# Side-chain edits in a minibinder against flavodoxin

Target, flavodoxin: MAKVGIFYGSTTGVTEDIAHKIAEKIDGAEIFNIDGNEDKLEDFDVLLLGTSTWGFGDLQDDWAAVVDDLASKDLSGKKVGYFGSGDQGTFSDTFMDGIAIIDEEIQKTGATIIGKTSTEGYEFNESRAVKNNEFLGLALDEVNQSELTDERIDVWVEQIKKEF

Starting minibinder: NLEEDKQALVAEFKRLVEEKRPAAELRALLAKVDAYGRRYAFLSEEARYQSIQLRDSVLYYIGKAERREQ

Predicted structure:
């Protein structure tokens, strides 16, 4: 069984609540606030990294404090999936950009990225987290599409378990 | 209307953030966002969530501006 660690950075608790919902669907997953726990990233086979995007494309503060050190970690042979929250209506030019900021550093670690998702059903203008018409991870919008969150989590978790 | 008022607040917000304006100006914007919420948040759950998120976003940048000023 792959050892799964969920690491979140959350300012208002939205991303933390999402992280707990994901953890409930993965037997044995351990969950951590990234603040104070960045040294545990190498302890897991599968890493699920959760962040919000603030304002006009800013990375959440707890992640911002450690993001420059991520590239120094050796995550070879490990799988990384992303999840995040944002407001595609109000901040439509920078939807999910926080995921992209983290991914730029994770790409340097040797990790394999899993859990990319379709952009179908979203209405945003631009996102740095979109590559080849896919999000780098699970994109959630508790402001404009909160009724879709539980289904999006369920589908994504079943998808990424196949990629463990 | 709701959408026009939201767009005006977001445009002002973006300008204040990009120009790194003082926390006092962001607090003045926060008062306008609170008035927007009082006017529109009861119309739907979406309007309520949008009002809360906009308010939280402005508060986030007030904190950044206050740290910058110290």
């Amino acid at each position: 069984m792959a050892k799964v660690g969920i690491f979140y950075g959350s300012t208002t608790g939205v991303t933390e609540d999402i992280a707990h919902k994901i953890a409930e669907k993965i037997d044995g997953a351990e969950i951590f606030n990234i603040d104070g726990n960045e040294d545990k990233l190498e302890d897991f086979d599968v890493l699920l990294l959760g962040t919000s995007t603030w304002g006009f494309g800013d990375l959440q503060d707890d992640w911002a404090a450690v993001v420059d050190d991520l590239a120094s970690k050796d995550l070879s042979g490990k799988k990384v999936g992303y999840f995040g929250s944002g407001d595609q209506g109000t901040f439509s030019d920078t939807f999910m950009d926080g995921i992209a900021i983290i991914d730029e550093e994770i790409q340097k670690t040797g990790a394999t990225i899993i859990g990319k998702t379709s952009t179908e059903g979203y209405e945003f203008n631009e996102s740095r987290a979109v590559k080849n018409n896919e999000f780098l991870g699970l994109a959630l919008d508790e402001v404009n599409q909160s009724e879709l969150t539980d289904e999006r989590i369920d589908v994504w978790v079943e998808q990424i378990k196949k990629e463990f | 209307n709701l959408e026009e008022d939201k767009q005006a607040l977001v445009a002002e917000f973006k300008r204040l953030v990009e120009e790194k304006r003082p926390a006092a100006e962001l607090r003045a914007l926060l008062a306008k966002v609170d008035a927007y919420g009082r006017r529109y948040a009861f119309l739907s759950e979406e309007a309520r969530y949008q009002s809360i998120q906009l308010r939280d976003s402005v508060l986030y940048y007030i904190g950044k501006a206050e740290r910058r000023e110290q």

All structures and binding outcomes described here were predicted by computer rather than measured.

## Design 1: V to W at position 17

In the binder's first helix, V17, which lay against target F56, was changed to W. With this edit, the binder ranked alongside the starting design in predicted binding, so the starting design remained the baseline, the best design so far.

W17 also touched target F56, while binder D56 lost contact with target T12. The larger side chain reached no new partner, which may explain why it added nothing.

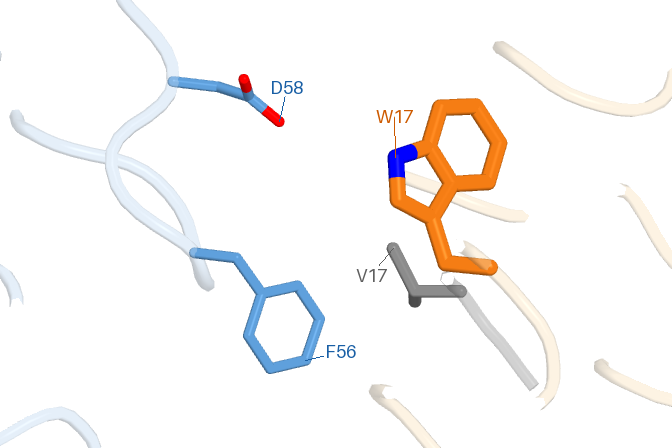
V to W at position 17 near target F56 and D58, with the old side chain gray, the new one orange and target residues blue. In every panel, a dashed line is a polar contact in that particular model; the text counts only contacts that most of the models share.

## Design 2: Y to I at position 49

Binder Y49, in the third helix, rested on target V143. With I in its place, predicted binding stayed level, and the baseline was retained.

I49 still met V143, although binder Q53 lost contact with target D87. An aromatic ring seemed unnecessary here.

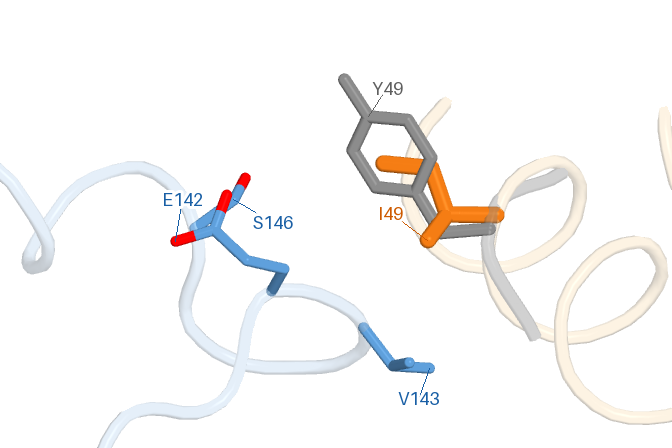
Y to I at position 49, with target E142, V143 and S146.

## Design 3: F to E at position 13

Binder F13, a first-helix residue nestled against target F56 and F91, became E. The variant's predicted engagement with the target faded, and the edit was discarded.

The binder could not be placed reliably on the target, so its new contacts were unknown. A charged carboxylate is costly to remove from water and probably suited these aromatic neighbors poorly.

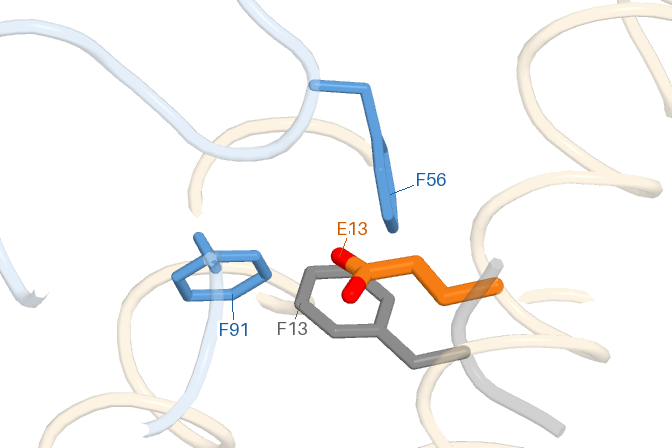
F to E at position 13, with target F56 and F91.

## Design 4: Y to N at position 49

Binder Y49, the neighbor of target V143, was next replaced by N. The variant's modelled grip on the target was tighter than before, and it became the baseline.

N49 touched V143 just as Y and I had, so the contacts did not explain the gain. A small polar side chain may have been easier to accommodate than either bulkier residue.

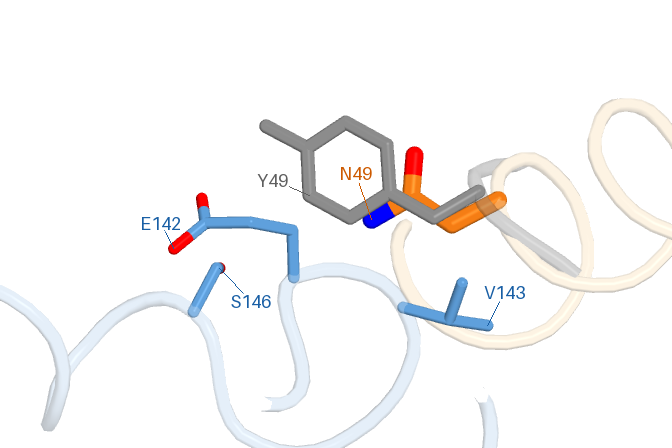
Y to N at position 49, with target E142, V143 and S146.

## Design 5: R to N at position 67

Binder R67, in the third helix, formed a salt bridge with target D61. Placing N there left predicted binding where it was, and R was kept.

N67 made no lasting contact with the target. The salt bridge apparently contributed little, as is common for ion pairs exposed to water.

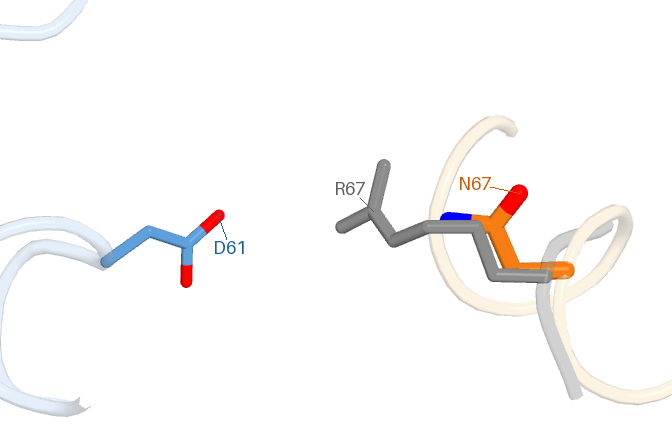
R to N at position 67, with target D61.

## Design 6: Y to F at position 60

Binder Y60, in the third helix, lay against target W54 and D61 and hydrogen-bonded to the latter. With the edit to F, the binder ranked above the baseline in predicted binding, and F60 was carried forward with N49.

F60 lost the hydrogen bond but kept both neighbors and also reached target D58. Binder Y61 gained a hydrogen bond to the backbone of target F56. Removing the hydroxyl may have let the two adjacent binder rings settle more favorably.

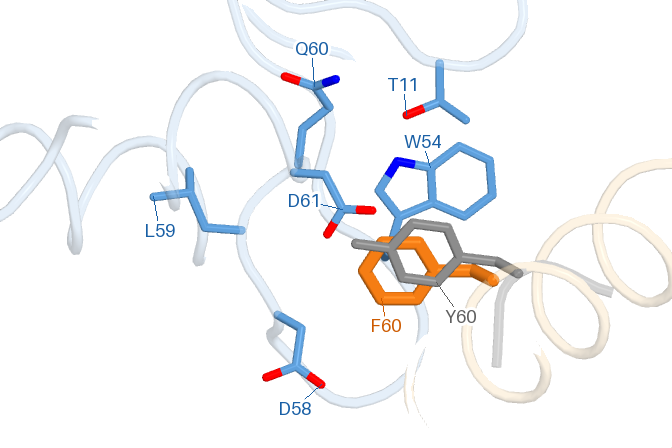
Y to F at position 60, with target residues including W54, D58 and D61.

## Design 7: D to F at position 56

Binder D56, in the third helix, touched target T12 and W54. With F in its place, computed binding fell, and the baseline stood.

The new ring touched the same residues, so the contacts offered no clear cause. Its bulk or the loss of the charge could have been responsible.

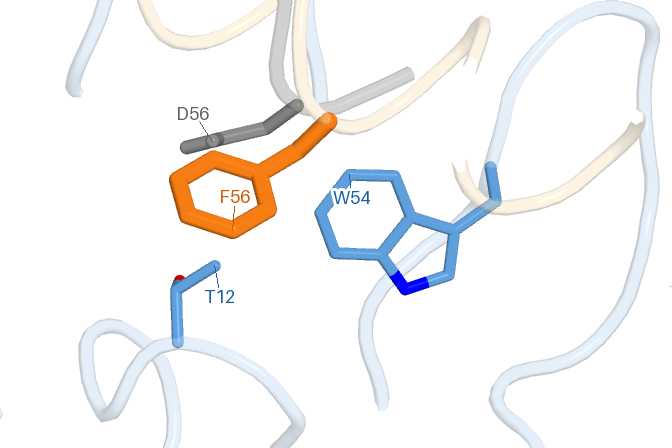
D to F at binder position 56, with target T12 and W54.

## Design 8: D to S at position 56

The same binder residue, beside target T12 and W54, was then shortened to S. This variant's engagement with the target was predicted to weaken, so D56 stayed.

S56 reached W54 but no longer T12. Since both a larger and a smaller neutral residue fared worse, the site probably favored the charge or particular shape of D.

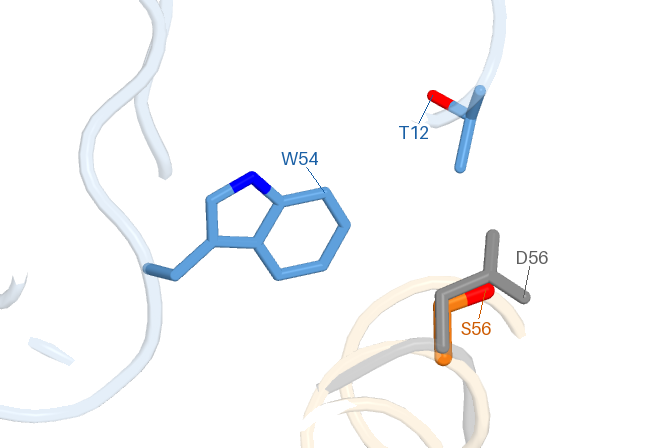
D to S at binder position 56, with target T12 and W54.

## Design 9: F to L at position 13

Binder F13, in contact with target F56 and F91, was changed to L. The variant's predicted grip on the target was far tighter than before, and L13 joined the baseline.

L13 kept both aromatic partners. Binder V17 lost contact with target F56, and binder Y61 lost its hydrogen bond to the backbone of target W54, so added contacts could not account for the gain. L, hydrophobic unlike E and smaller than F, perhaps fitted the target's rings more comfortably.

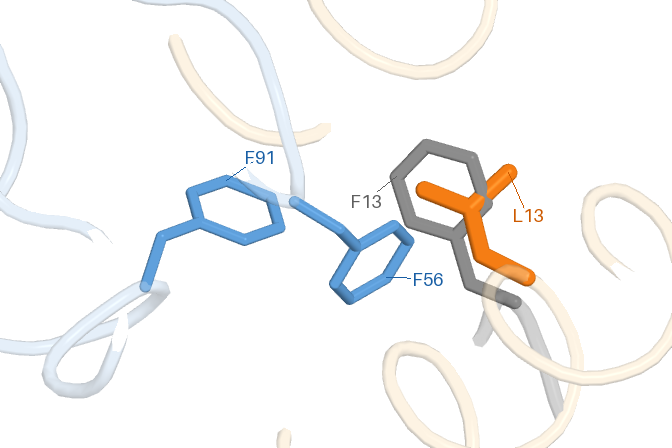
F to L at position 13, with target F56 and F91.

## Design 10: V to I at position 10 and Q to Y at position 50

Binder V10, which touched target F56 from the first helix, became I. Binder Q50, a third-helix residue that met target V143 and hydrogen-bonded to target N144, became Y. Together, the edits shifted predicted binding very unfavorably, and neither was kept.

I10 retained target F56 and added target T90, while Y50 preserved the interactions of Q. The contacts thus left the loss unexplained. Crowding was plausible because both side chains grew, but neither edit could be blamed alone.

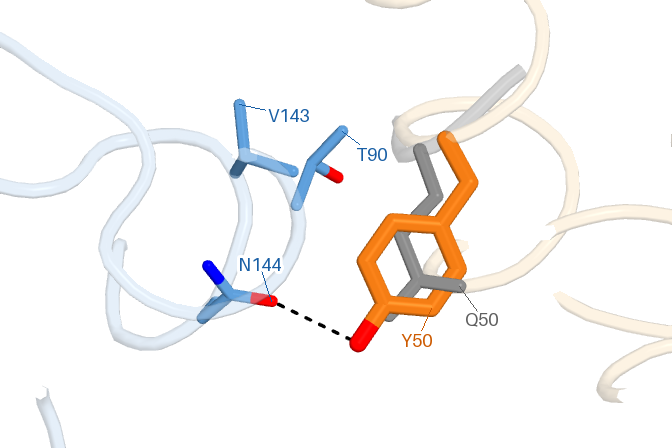
Q to Y at position 50, with target T90, V143 and N144.

## Design 11: Q to M at position 53

Binder Q53, in the third helix, sat against target D87 and V143. With M there, the binder was predicted to rank alongside the baseline, which was left unchanged.

M53 held both contacts and also reached target W54. Any benefit from this nonpolar contact may have been offset by losing a polar group beside D87.

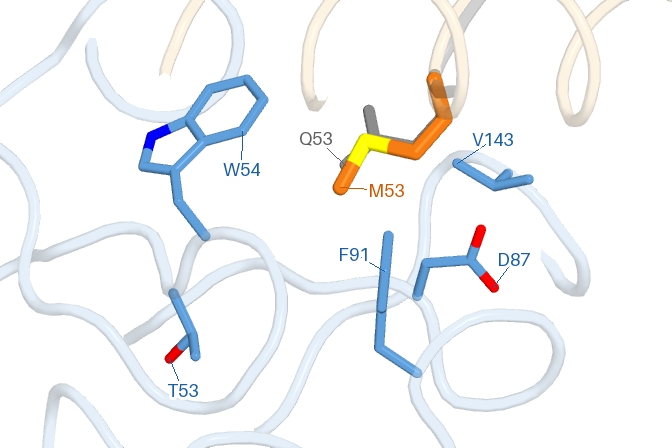
Q to M at position 53, with target residues including W54, D87 and V143.

## Design 12: L to F at position 13 and S to Q at position 57

Binder L13, against target F56 and F91, was returned to F, and binder S57, which touched F91 from the third helix, became Q. With both edits in place, predicted binding fell, and the pair was dropped.

F13 kept the same partners. Q57 touched target W54 and F91 and hydrogen-bonded to the backbone of target G55. Elsewhere, binder V17 regained target F56, binder Q53 reached F91, and binder F60 traded target D58 for D61. Binder Y61 lost both its packing and its backbone hydrogen bond with target F56. Because F had already fared much worse than L at position 13, the reversal could have explained the decline, leaving the effect of Q57 unresolved.

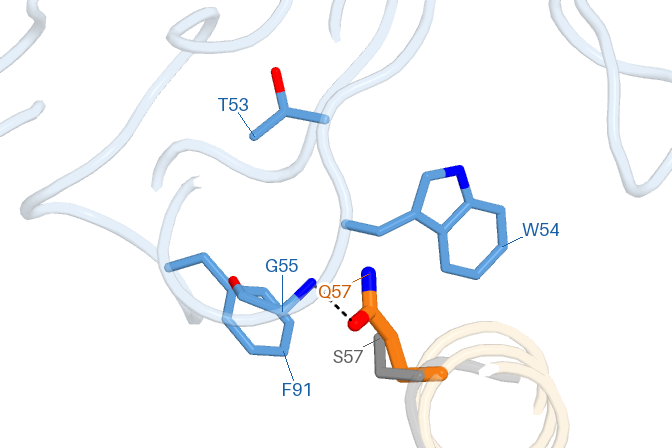
S to Q at position 57, with target T53, W54, G55 and F91.

## Design 13: Q to I at position 50

Binder Q50, with its contact to target V143 and hydrogen bond to target N144, was changed to I. The variant's expected engagement with the target remained steady, and Q was retained.

I50 only grazed target T90, V143 and N144. The hydrogen bond therefore seemed dispensable.

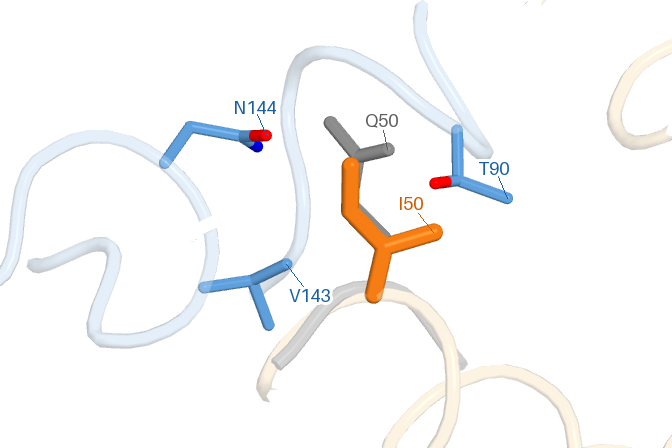
Q to I at position 50, with target T90, V143 and N144.

## Design 14: E to V at position 46 and K to H at position 64

In the binder's third helix, E46, which brushed target V143 and N144, became V, and K64, which formed a salt bridge with target D58, became H. The variant's computed grip was tighter than before, and both edits entered the baseline.

V46 remained at the fringe of the same residues, while H64 hydrogen-bonded to target D61 in place of the salt bridge. Either that bond or the removal of a negative charge at position 46 might have helped, but the edits were not tested separately.

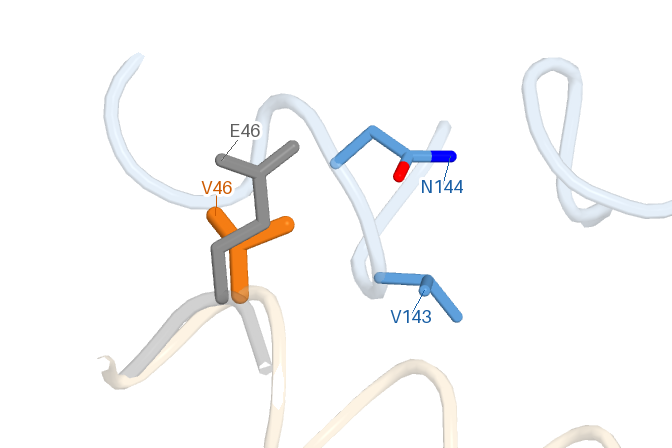
E to V at position 46, with target V143 and N144.

## Design 15: Q to Y at position 7

Binder Q7, in the first helix, had no consistent contact with the target. Introducing Y left modelled binding where it was, and the edit was not adopted.

Y7 merely skimmed target G89, probably too lightly to bury much of its ring.

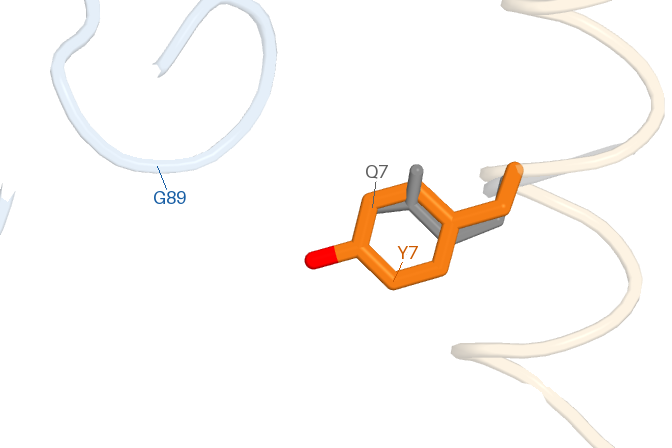
Q to Y at position 7, with target G89.

## Design 16: R to L at position 67

Binder R67, still paired with target D61, was changed to L. With this edit, the binder ranked level with the baseline in predicted binding, and R67 remained.

Like N before it, L67 formed no persistent target contact, again suggesting that the salt bridge mattered little.

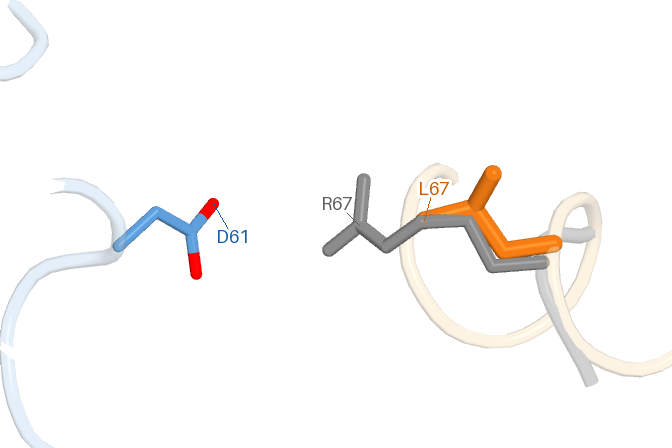
R to L at position 67, with target D61.

## The combined edits at positions 13, 46, 49, 60 and 64

Design 14 was the best overall, with a confidently modelled interface and predicted binding far better than at the start. It carried F to L at position 13, E to V at position 46, Y to N at position 49, Y to F at position 60 and K to H at position 64.

Final sequence: NLEEDKQALVAELKRLVEEKRPAAELRALLAKVDAYGRRYAFLSEVARNQSIQLRDSVLFYIGHAERREQ

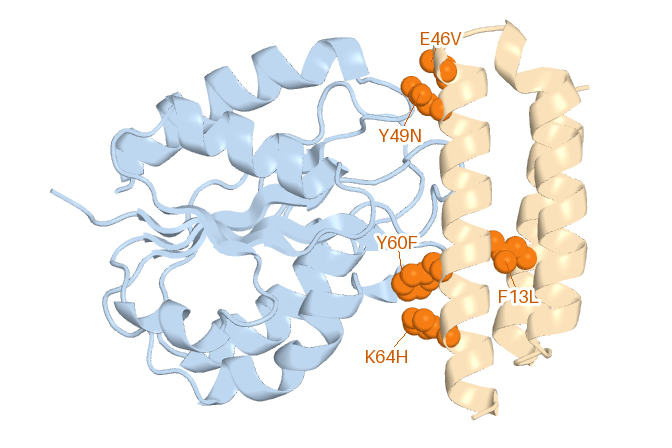
The final complex, with the target pale blue, the binder pale orange and side chains that differ from the start as orange spheres.

The predictions favored well-fitted hydrophobic side chains against flavodoxin's aromatic residues: above all L at binder position 13 against target F56 and F91, and also F at position 60 against target W54. They preferred small, polar N at position 49, D at position 56, and V46 with H64 as a pair. Binder V10, K14 and Y61 also contacted target F56, and binder S57 met target F91, although none was edited alone.

Binder positions 7, 17, 50, 53 and 67 tolerated the single edits tried, without benefit. The predictions argued against E or a return to F at position 13, F or S at position 56, and I10 combined with Y50. Overall, they appeared to reward the fit of a side chain more than added bulk or extra contacts.